# Side-chain swaps in a minibinder for precorrin-2 dehydrogenase

The target is precorrin-2 dehydrogenase.

Target sequence: MLPVHLDLTNKHVLIAGGGRVAARRTSALCMEPCSITIVSPDICDEMANLIETYQLTWKKKKVDAEDVKDAFLIVAATDDASVNEWMTHSALPHQLVNCVSQSELGNVIVPKVVRAGKVTISISTSGASPARTKQLAAAIETLLEQEDVDALDELYIERKKRQRKSR

Starting binder sequence: VEEQEREYERLFERARGSADALRRLLKRLARRLDRAGGDKRLKKSLRRQIRRTNAVFRRVAEEERQAAQ

Folding the sequences together gives this model.
Amino acid sequence: MLPVHLDLTNKHVLIAGGGRVAARRTSALCMEPCSITIVSPDICDEMANLIETYQLTWKKKKVDAEDVKDAFLIVAATDDASVNEWMTHSALPHQLVNCVSQSELGNVIVPKVVRAGKVTISISTSGASPARTKQLAAAIETLLEQEDVDALDELYIERKKRQRKSR
Amino acid sequence: VEEQEREYERLFERARGSADALRRLLKRLARRLDRAGGDKRLKKSLRRQIRRTNAVFRRVAEEERQAAQ
């Protein structure tokens, strides 16, 4: 599988599901400048907190074809594997689908991401070791945090200079 | 809560010019909200900080995307 980084700016993301896995995907996507819609009859407390905090759209119903139609990224994370499979097969060729119950059915996986300034690192063990992925991400995050502080200060100064010049 | 609010204002001022820095601040605030437990005053303050930071983040991210084209 080819690793790529997506620009989700102004893209529509469908989260089909309201359980803990759906909430964790939603939490990561809240760090991106995308539009998120949650479609689920019920939501867990973690999802309710995300909806309140980030003022997300929640449609309290089961997912249907109309919900799938306009999404750029679909997270198929319902508790019904046949519904998740249906979404994967219903997706158009340009739509990205993360099928949470059967990752081989979708065309995208959501890896662990570490960011520091302009540096973005994605980490995947293809589900073999979530604990090892988390440990690697923490080690890399520590390594990069020192560089991020310096880069932030330089970027802040450069932006202030550009604001003065462009007037 | 007052100490946390002062720390937030310092961090936000340093971050407000960079989408990546604002995203990092959002992640930090989200972690603190998760750890706030039953402290309703702290939770309310953190949610307000997240909403403000997220609004600026979305604007700065769009500006950076346009400048890269």

All structures and binding outcomes here are computational predictions, and none has been measured by experiment.

## Design 1: S18I, R31N and A61V

The binder's S18, in a loop, and R31, in helix 2, make no lasting target contact, while A61 in helix 3 rests against target P33. Our model suggests that these swaps greatly hinder recognition of the target, so the starting design stays. No reliable complex emerges. Branched valine may crowd the proline, but the three effects cannot be separated.

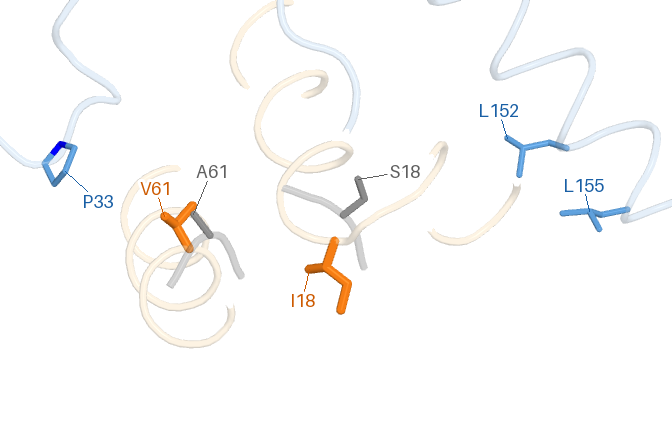
S18I and A61V with target P33, L152 and L155, showing old side chains in gray, new ones in orange and target residues in blue. Throughout, dashed lines are the polar contacts of just the one model drawn; the text follows the consensus of the predictions, so the two can differ.

## Design 2: R23N, I50K and E63L

Binder R23, in helix 2, hydrogen-bonds to the backbone of target M31 and forms a salt bridge with target E32. In helix 3, I50 lies against target T53 and Y54, and E63 has no steady partner. Predicted binding falls sharply, and the swaps are dropped. The binder's placement becomes uncertain, perhaps because asparagine lacks arginine's reach and charge, or because lysine puts a charge in a nonpolar contact.

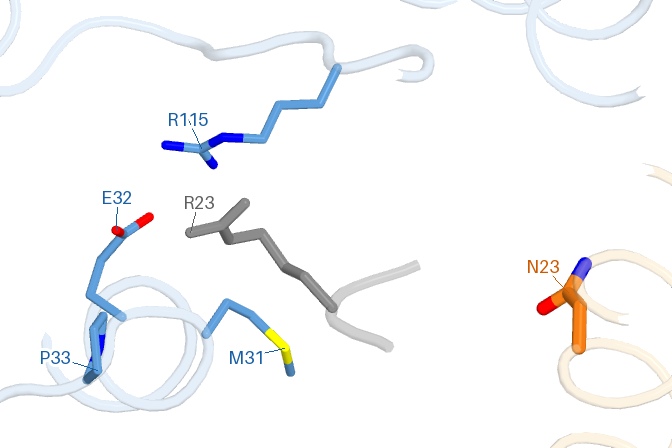
R23N, overlaid on the earlier pose, with target M31, E32, P33 and R115.

## Design 3: A15W, N54W and F57I

Binder A15, in helix 1, has no stable target contact. In helix 3, N54 grazes target C30 and Y54, and F57 covers target M31, E32 and P33. These swaps probably leave the binder binding far less tightly, and none is kept. The model cannot place it with confidence. The tryptophans may be too bulky, or isoleucine may be a poor substitute for a broad aromatic ring.

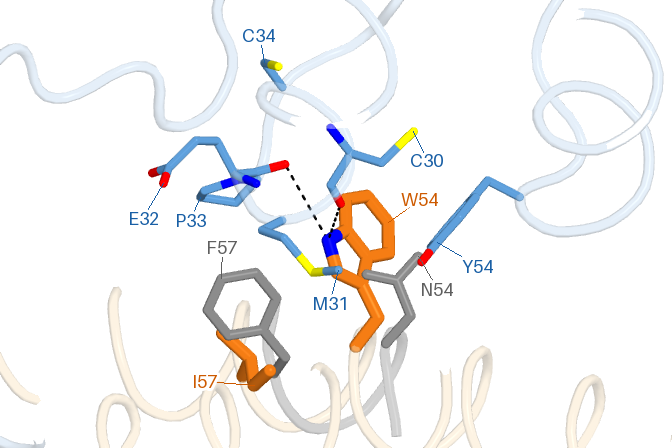
N54W and F57I with target C30 to C34 and Y54.

## Design 4: S18K, I50M and R58S

Binder S18 has no regular partner, and I50 meets target T53 and Y54. R58, in helix 3, lies against target P33 and hydrogen-bonds to the backbone of target C34. The combination is likely very detrimental to binding and is discarded. With no dependable complex to inspect, the cause is unclear, though serine is probably too short to cover the proline.

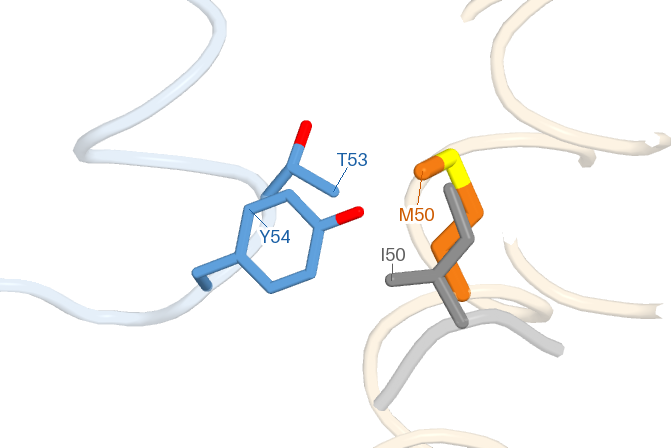
I50M with target T53 and Y54.

## Design 5: R58M

Here binder R58, which contacts target P33 and the C34 backbone, changes alone. Our model suggests that the swap enhances recognition, making this the best design so far. The binder shifts, and M58 nestles against both target residues. A flexible, uncharged side chain appears to suit this nonpolar spot well enough to outweigh the lost hydrogen bond.

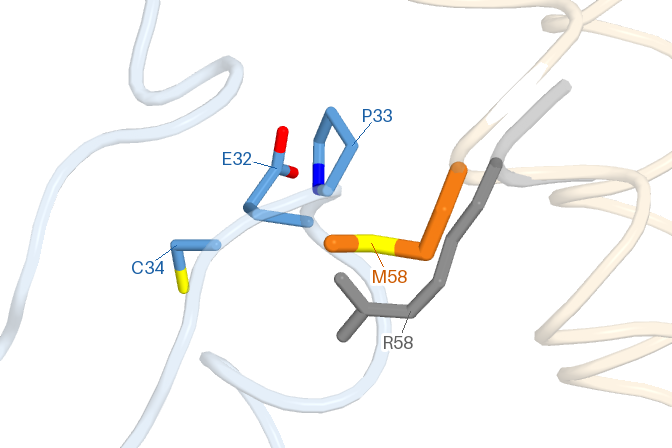
R58M with target E32, P33 and C34.

## Design 6: R65K

In the best design so far, binder R65 in helix 3 touches target T9. Predicted binding is essentially flat with lysine, so arginine stays. K65 keeps that contact and forms a salt bridge with target D7, but also approaches the positive target K11. The attraction and repulsion may offset each other.

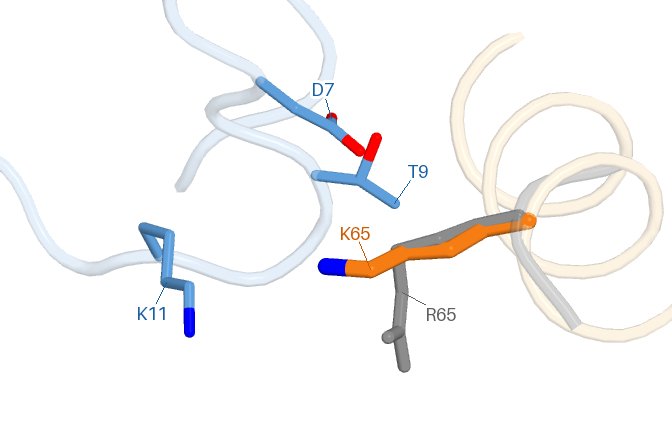
R65K with target D7, T9 and K11, the old binder overlaid on the new pose.

## Design 7: R14E, S18D and M58L

Binder R14, in helix 1, and S18 lack steady target contacts, while M58 touches target P33 and C34. These swaps probably leave the binder binding less tightly and are not adopted. D18 gains a salt bridge to target K118, and binder R65 gains one to target D7 while nearing target K11. However, L58 touches only P33, and binder R47 loses its salt bridge to target E52. The losses may outweigh the gains, though no swap is isolated.

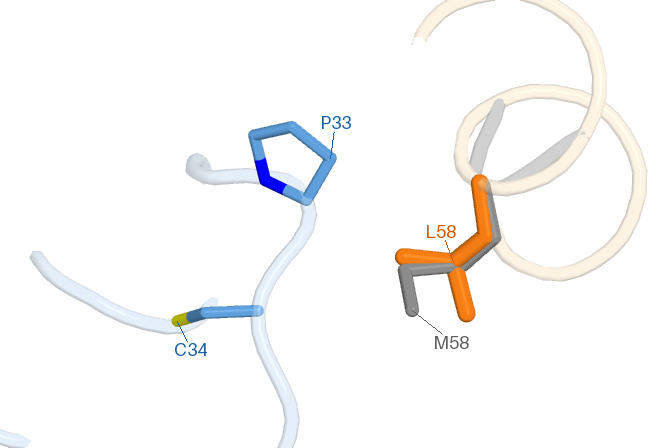
M58L with target P33 and C34, the old binder overlaid on the new pose.

## Design 8: N54Q

Binder N54 only brushes target C30 and Y54. Glutamine, the same amide on a longer arm, is likely beneficial for binding and joins M58 in the best design so far. Q54 touches those residues just as lightly, so the contacts do not explain the gain.

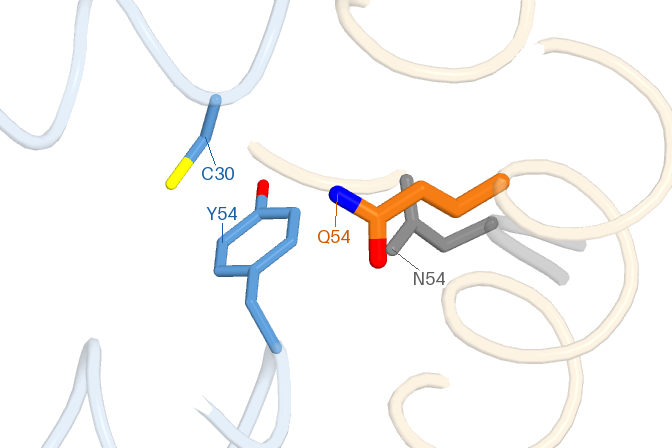
N54Q with target C30 and Y54.

## Design 9: R16K

Binder R16, in helix 1, has no lasting target contact. Our model suggests that lysine leaves recognition about the same, and it is not retained. K16 also has no partner, as might be expected of a conservative swap outside the interface. Binder R47 loses a hydrogen bond to target N49 at no apparent cost.

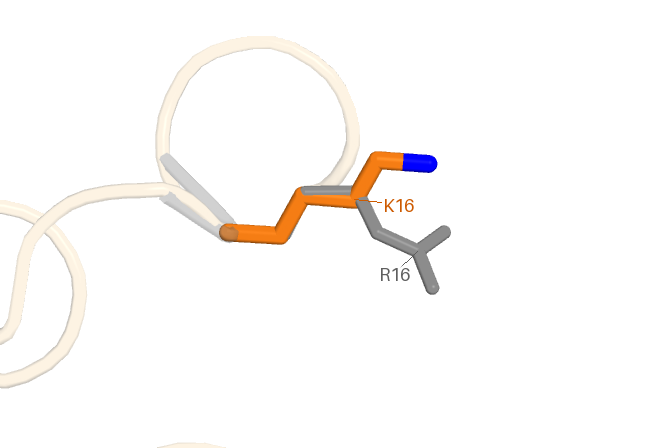
R16K, the old binder overlaid on the new pose, with no target residue near enough to draw.

## Design 10: R14A

Binder R14 likewise makes no steady contact with the target. Predicted binding holds level with alanine, and the best design so far is unchanged. A14 makes no contact either, suggesting that the long, charged side chain contributes little here.

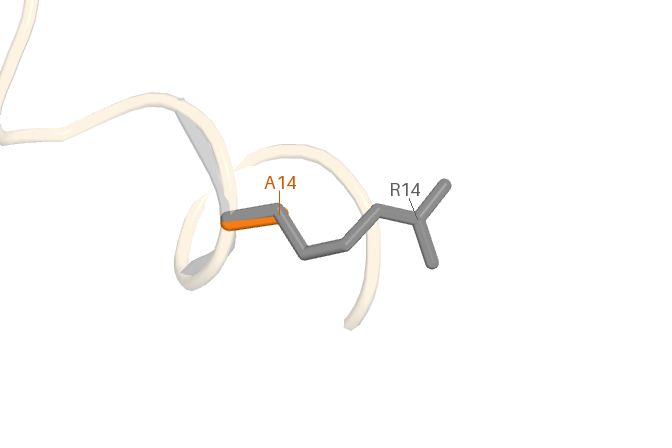
R14A, the old binder overlaid on the new pose, with no target residue near enough to draw.

## Design 11: A61L

Binder A61 sets its methyl group against target P33. Leucine probably leaves the binder binding much less tightly, so alanine stays. L61 still touches the proline, but the binder moves. F57 loses target E32 and P33, and M58 trades target C34 for E32. Binder D20 and R65 gain contacts with target G117 and D7, respectively. The larger side chain seems to push its neighbors out of place.

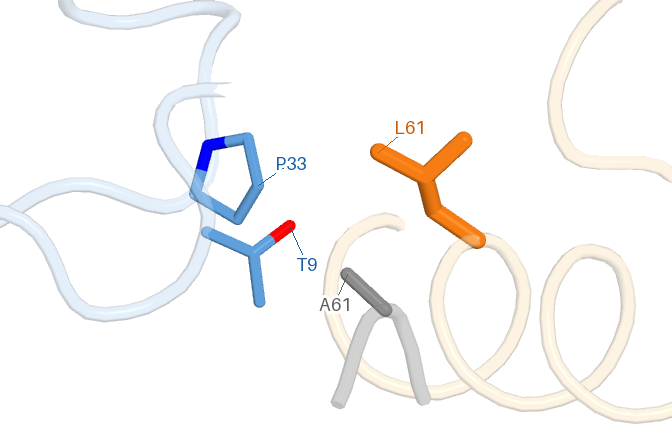
A61L with target T9 and P33.

## Design 12: R23A, I50F and R65P

Binder R23 engages target M31 and E32 and lies against the like-charged target R115. I50 meets target T53 and Y54, and R65 touches target T9. The swaps are likely highly detrimental to binding and are set aside. No trustworthy pose results. Alanine removes polar bonds, phenylalanine adds bulk and proline can disrupt a helix, so any could be responsible.

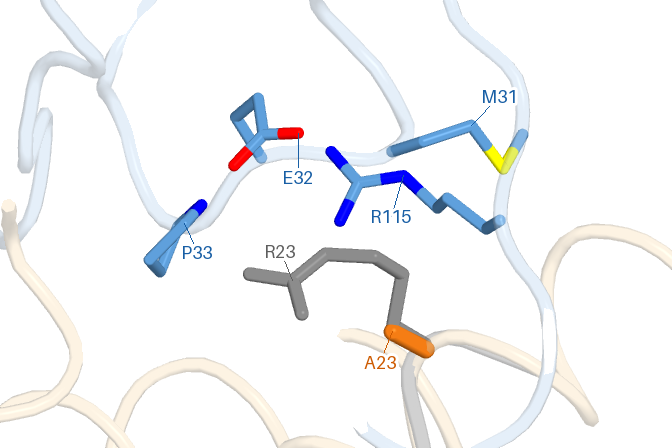
R23A, overlaid on the earlier pose, with target M31, E32, P33 and R115.

## Design 13: A30I

Binder A30, in helix 2, lightly touches target M31 and Y54. Our model suggests that isoleucine severely hinders recognition, and alanine is kept. This swap alone leaves the binding pose unresolved. A faint contact need not mean spare room, and a small residue may be what lets the helix approach the target.

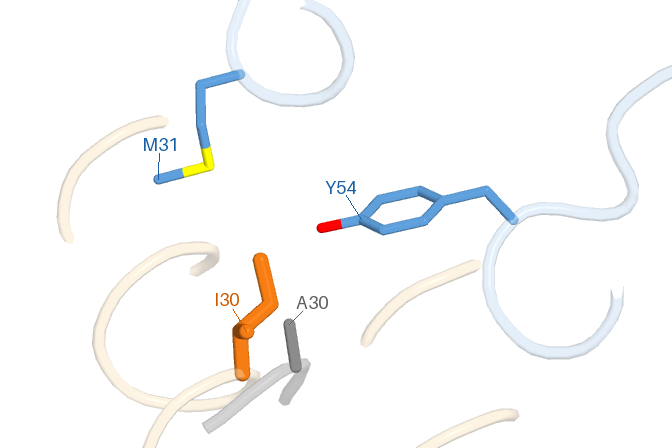
A30I with target M31 and Y54.

## Design 14: R65K

Binder R65, still touching target T9, again becomes lysine, now with Q54 present. Predicted binding is about unchanged, and arginine remains. K65 touches T9 and pairs with target D7, this time without nearing target K11. Repulsion is therefore an incomplete explanation for design 6, and the salt bridge may simply be worth little.

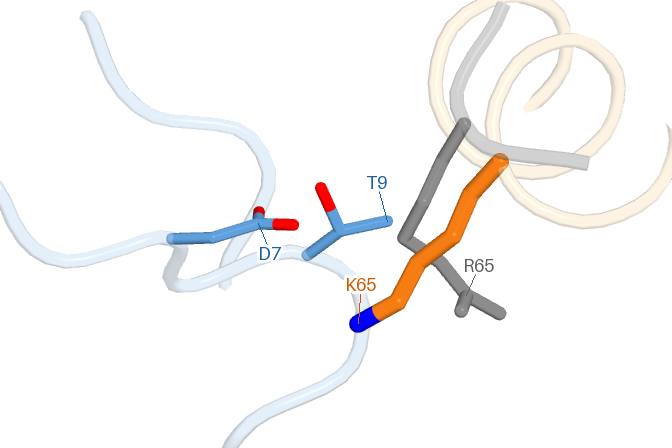
R65K with target D7 and T9.

## Design 15: A30P, L33T and M58F

In binder helix 2, A30 skims target M31 and Y54, and L33 leans on target T53. M58 covers target P33 and C34. These swaps probably leave the binder binding far less tightly and are not carried forward. The model finds no convincing arrangement. Proline may distort the helix, threonine offers less nonpolar surface, and phenylalanine is less adaptable than methionine, but their shares are unknown.

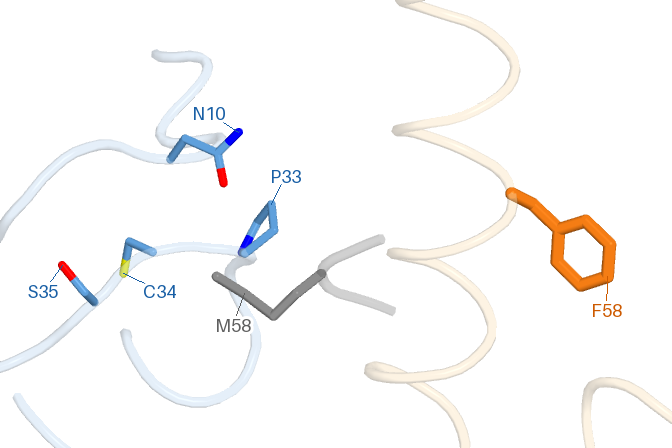
M58F, overlaid on the earlier pose, with target N10, P33, C34 and S35.

## Design 16: R14A, R32E and Q54R

Binder R14 and R32, the latter in helix 2, have no steady target partners, while Q54 grazes target C30 and Y54. Together the swaps are likely beneficial for binding, and all three enter the best design so far.

Binder A14 and E32 remain without target contacts. R54 lies against target C30 and Y54 and hydrogen-bonds to the backbone of target C30, E32 and C34. Arginine's long arm and hydrogen-bond donors suit the carbonyl oxygens exposed where a target helix gives way to a loop. This is a plausible source of the gain, and R14A alone appeared neutral, but Q54R is never separated from R32E.

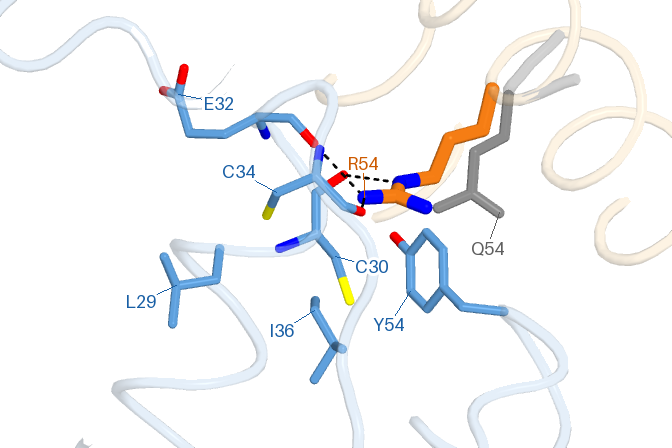
Q54R with target L29, C30, E32, C34, I36 and Y54.

## Design 17: R23V, A30F and M58F

Binder R23 contacts target M31, E32 and R115, A30 brushes target M31 and Y54, and M58 touches target P33 and C34. Our model suggests that the swaps greatly hinder recognition, so they are dropped.

The pose changes, and V23 has no lasting contact. F30 meets target L50, T53 and Y54, while F58 meets target M31, E32 and P33. Binder R51 gains contact with target T53 but loses its bond to the target E52 backbone. Binder L33 and R54 lose side-chain packing with target T53 and C30, respectively. The rings may win their contacts by displacing better ones, although losing R23 could matter as much.

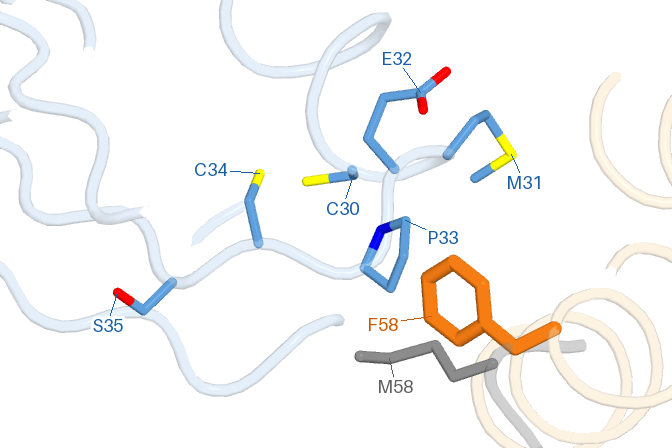
M58F with target residues C30 to S35.

## Design 18: M58D

Binder M58 presents a nonpolar side chain to target P33 and C34. Predicted binding drops steeply with aspartate, so methionine stays. D58 reaches only P33. Binder L26 also loses target M31, and R54 no longer rests against target C30 and Y54. A short, negative side chain seems to suit this patch poorly and to loosen the surrounding fit.

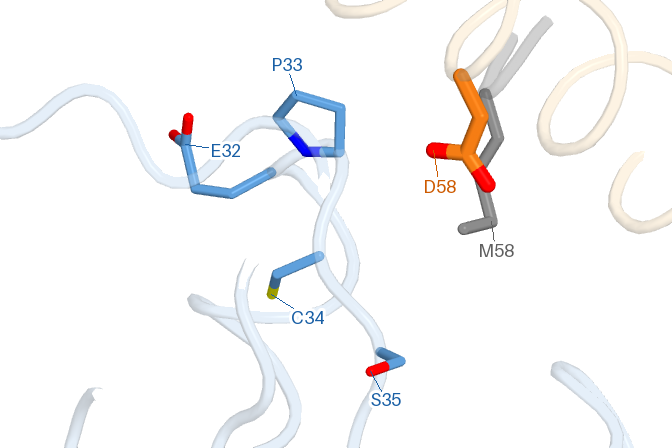
M58D with target E32, P33, C34 and S35.

## Design 19: I50Y

Binder I50 sits against target T53 and Y54. Tyrosine probably leaves the binder binding much less tightly, and isoleucine is retained. The complex can no longer be modeled reliably. The site may lack room for a large ring with a polar tip.

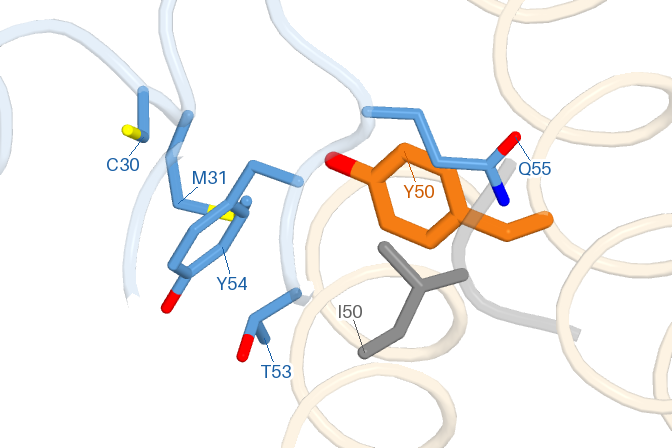
I50Y with target C30, M31, T53, Y54 and Q55.

## What the predictions favor

Design 16 is the best overall, carrying R14A, R32E, N54R and R58M relative to the start. Its interface is modeled with confidence, and its predicted binding is far better than that of the starting design.

Final binder sequence: VEEQEREYERLFEAARGSADALRRLLKRLARELDRAGGDKRLKKSLRRQIRRTRAVFMRVAEEERQAAQ

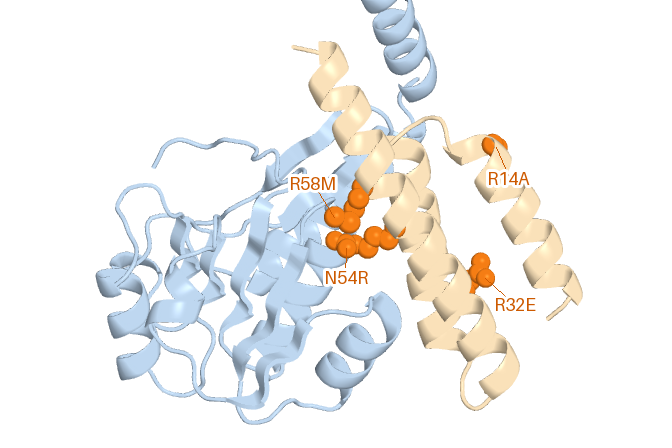
The final complex, with the target in pale blue, the binder in pale orange and side chains that differ from the start as orange spheres.

The predictions favor a close fit around target residues C30 to C34. On the binder, that means flexible, nonpolar methionine at 58, small alanines at 30 and 61, and probably arginine at 54 to reach the target backbone. Binder F57 and R23 also serve this stretch and seem worth keeping, though both change only alongside other swaps.

At target E52, T53 and Y54, the favored design keeps the aliphatic binder residues L33 and I50, with R47 and R51 supplying polar bonds. Of these, only I50 is tested alone. Binder positions 14, 16 and 65 tolerate the single swaps tried, and an added salt bridge does not assure better predicted binding.

The clearest things to avoid are extra bulk at binder positions 30, 50 and 61, and a short acidic side chain at 58.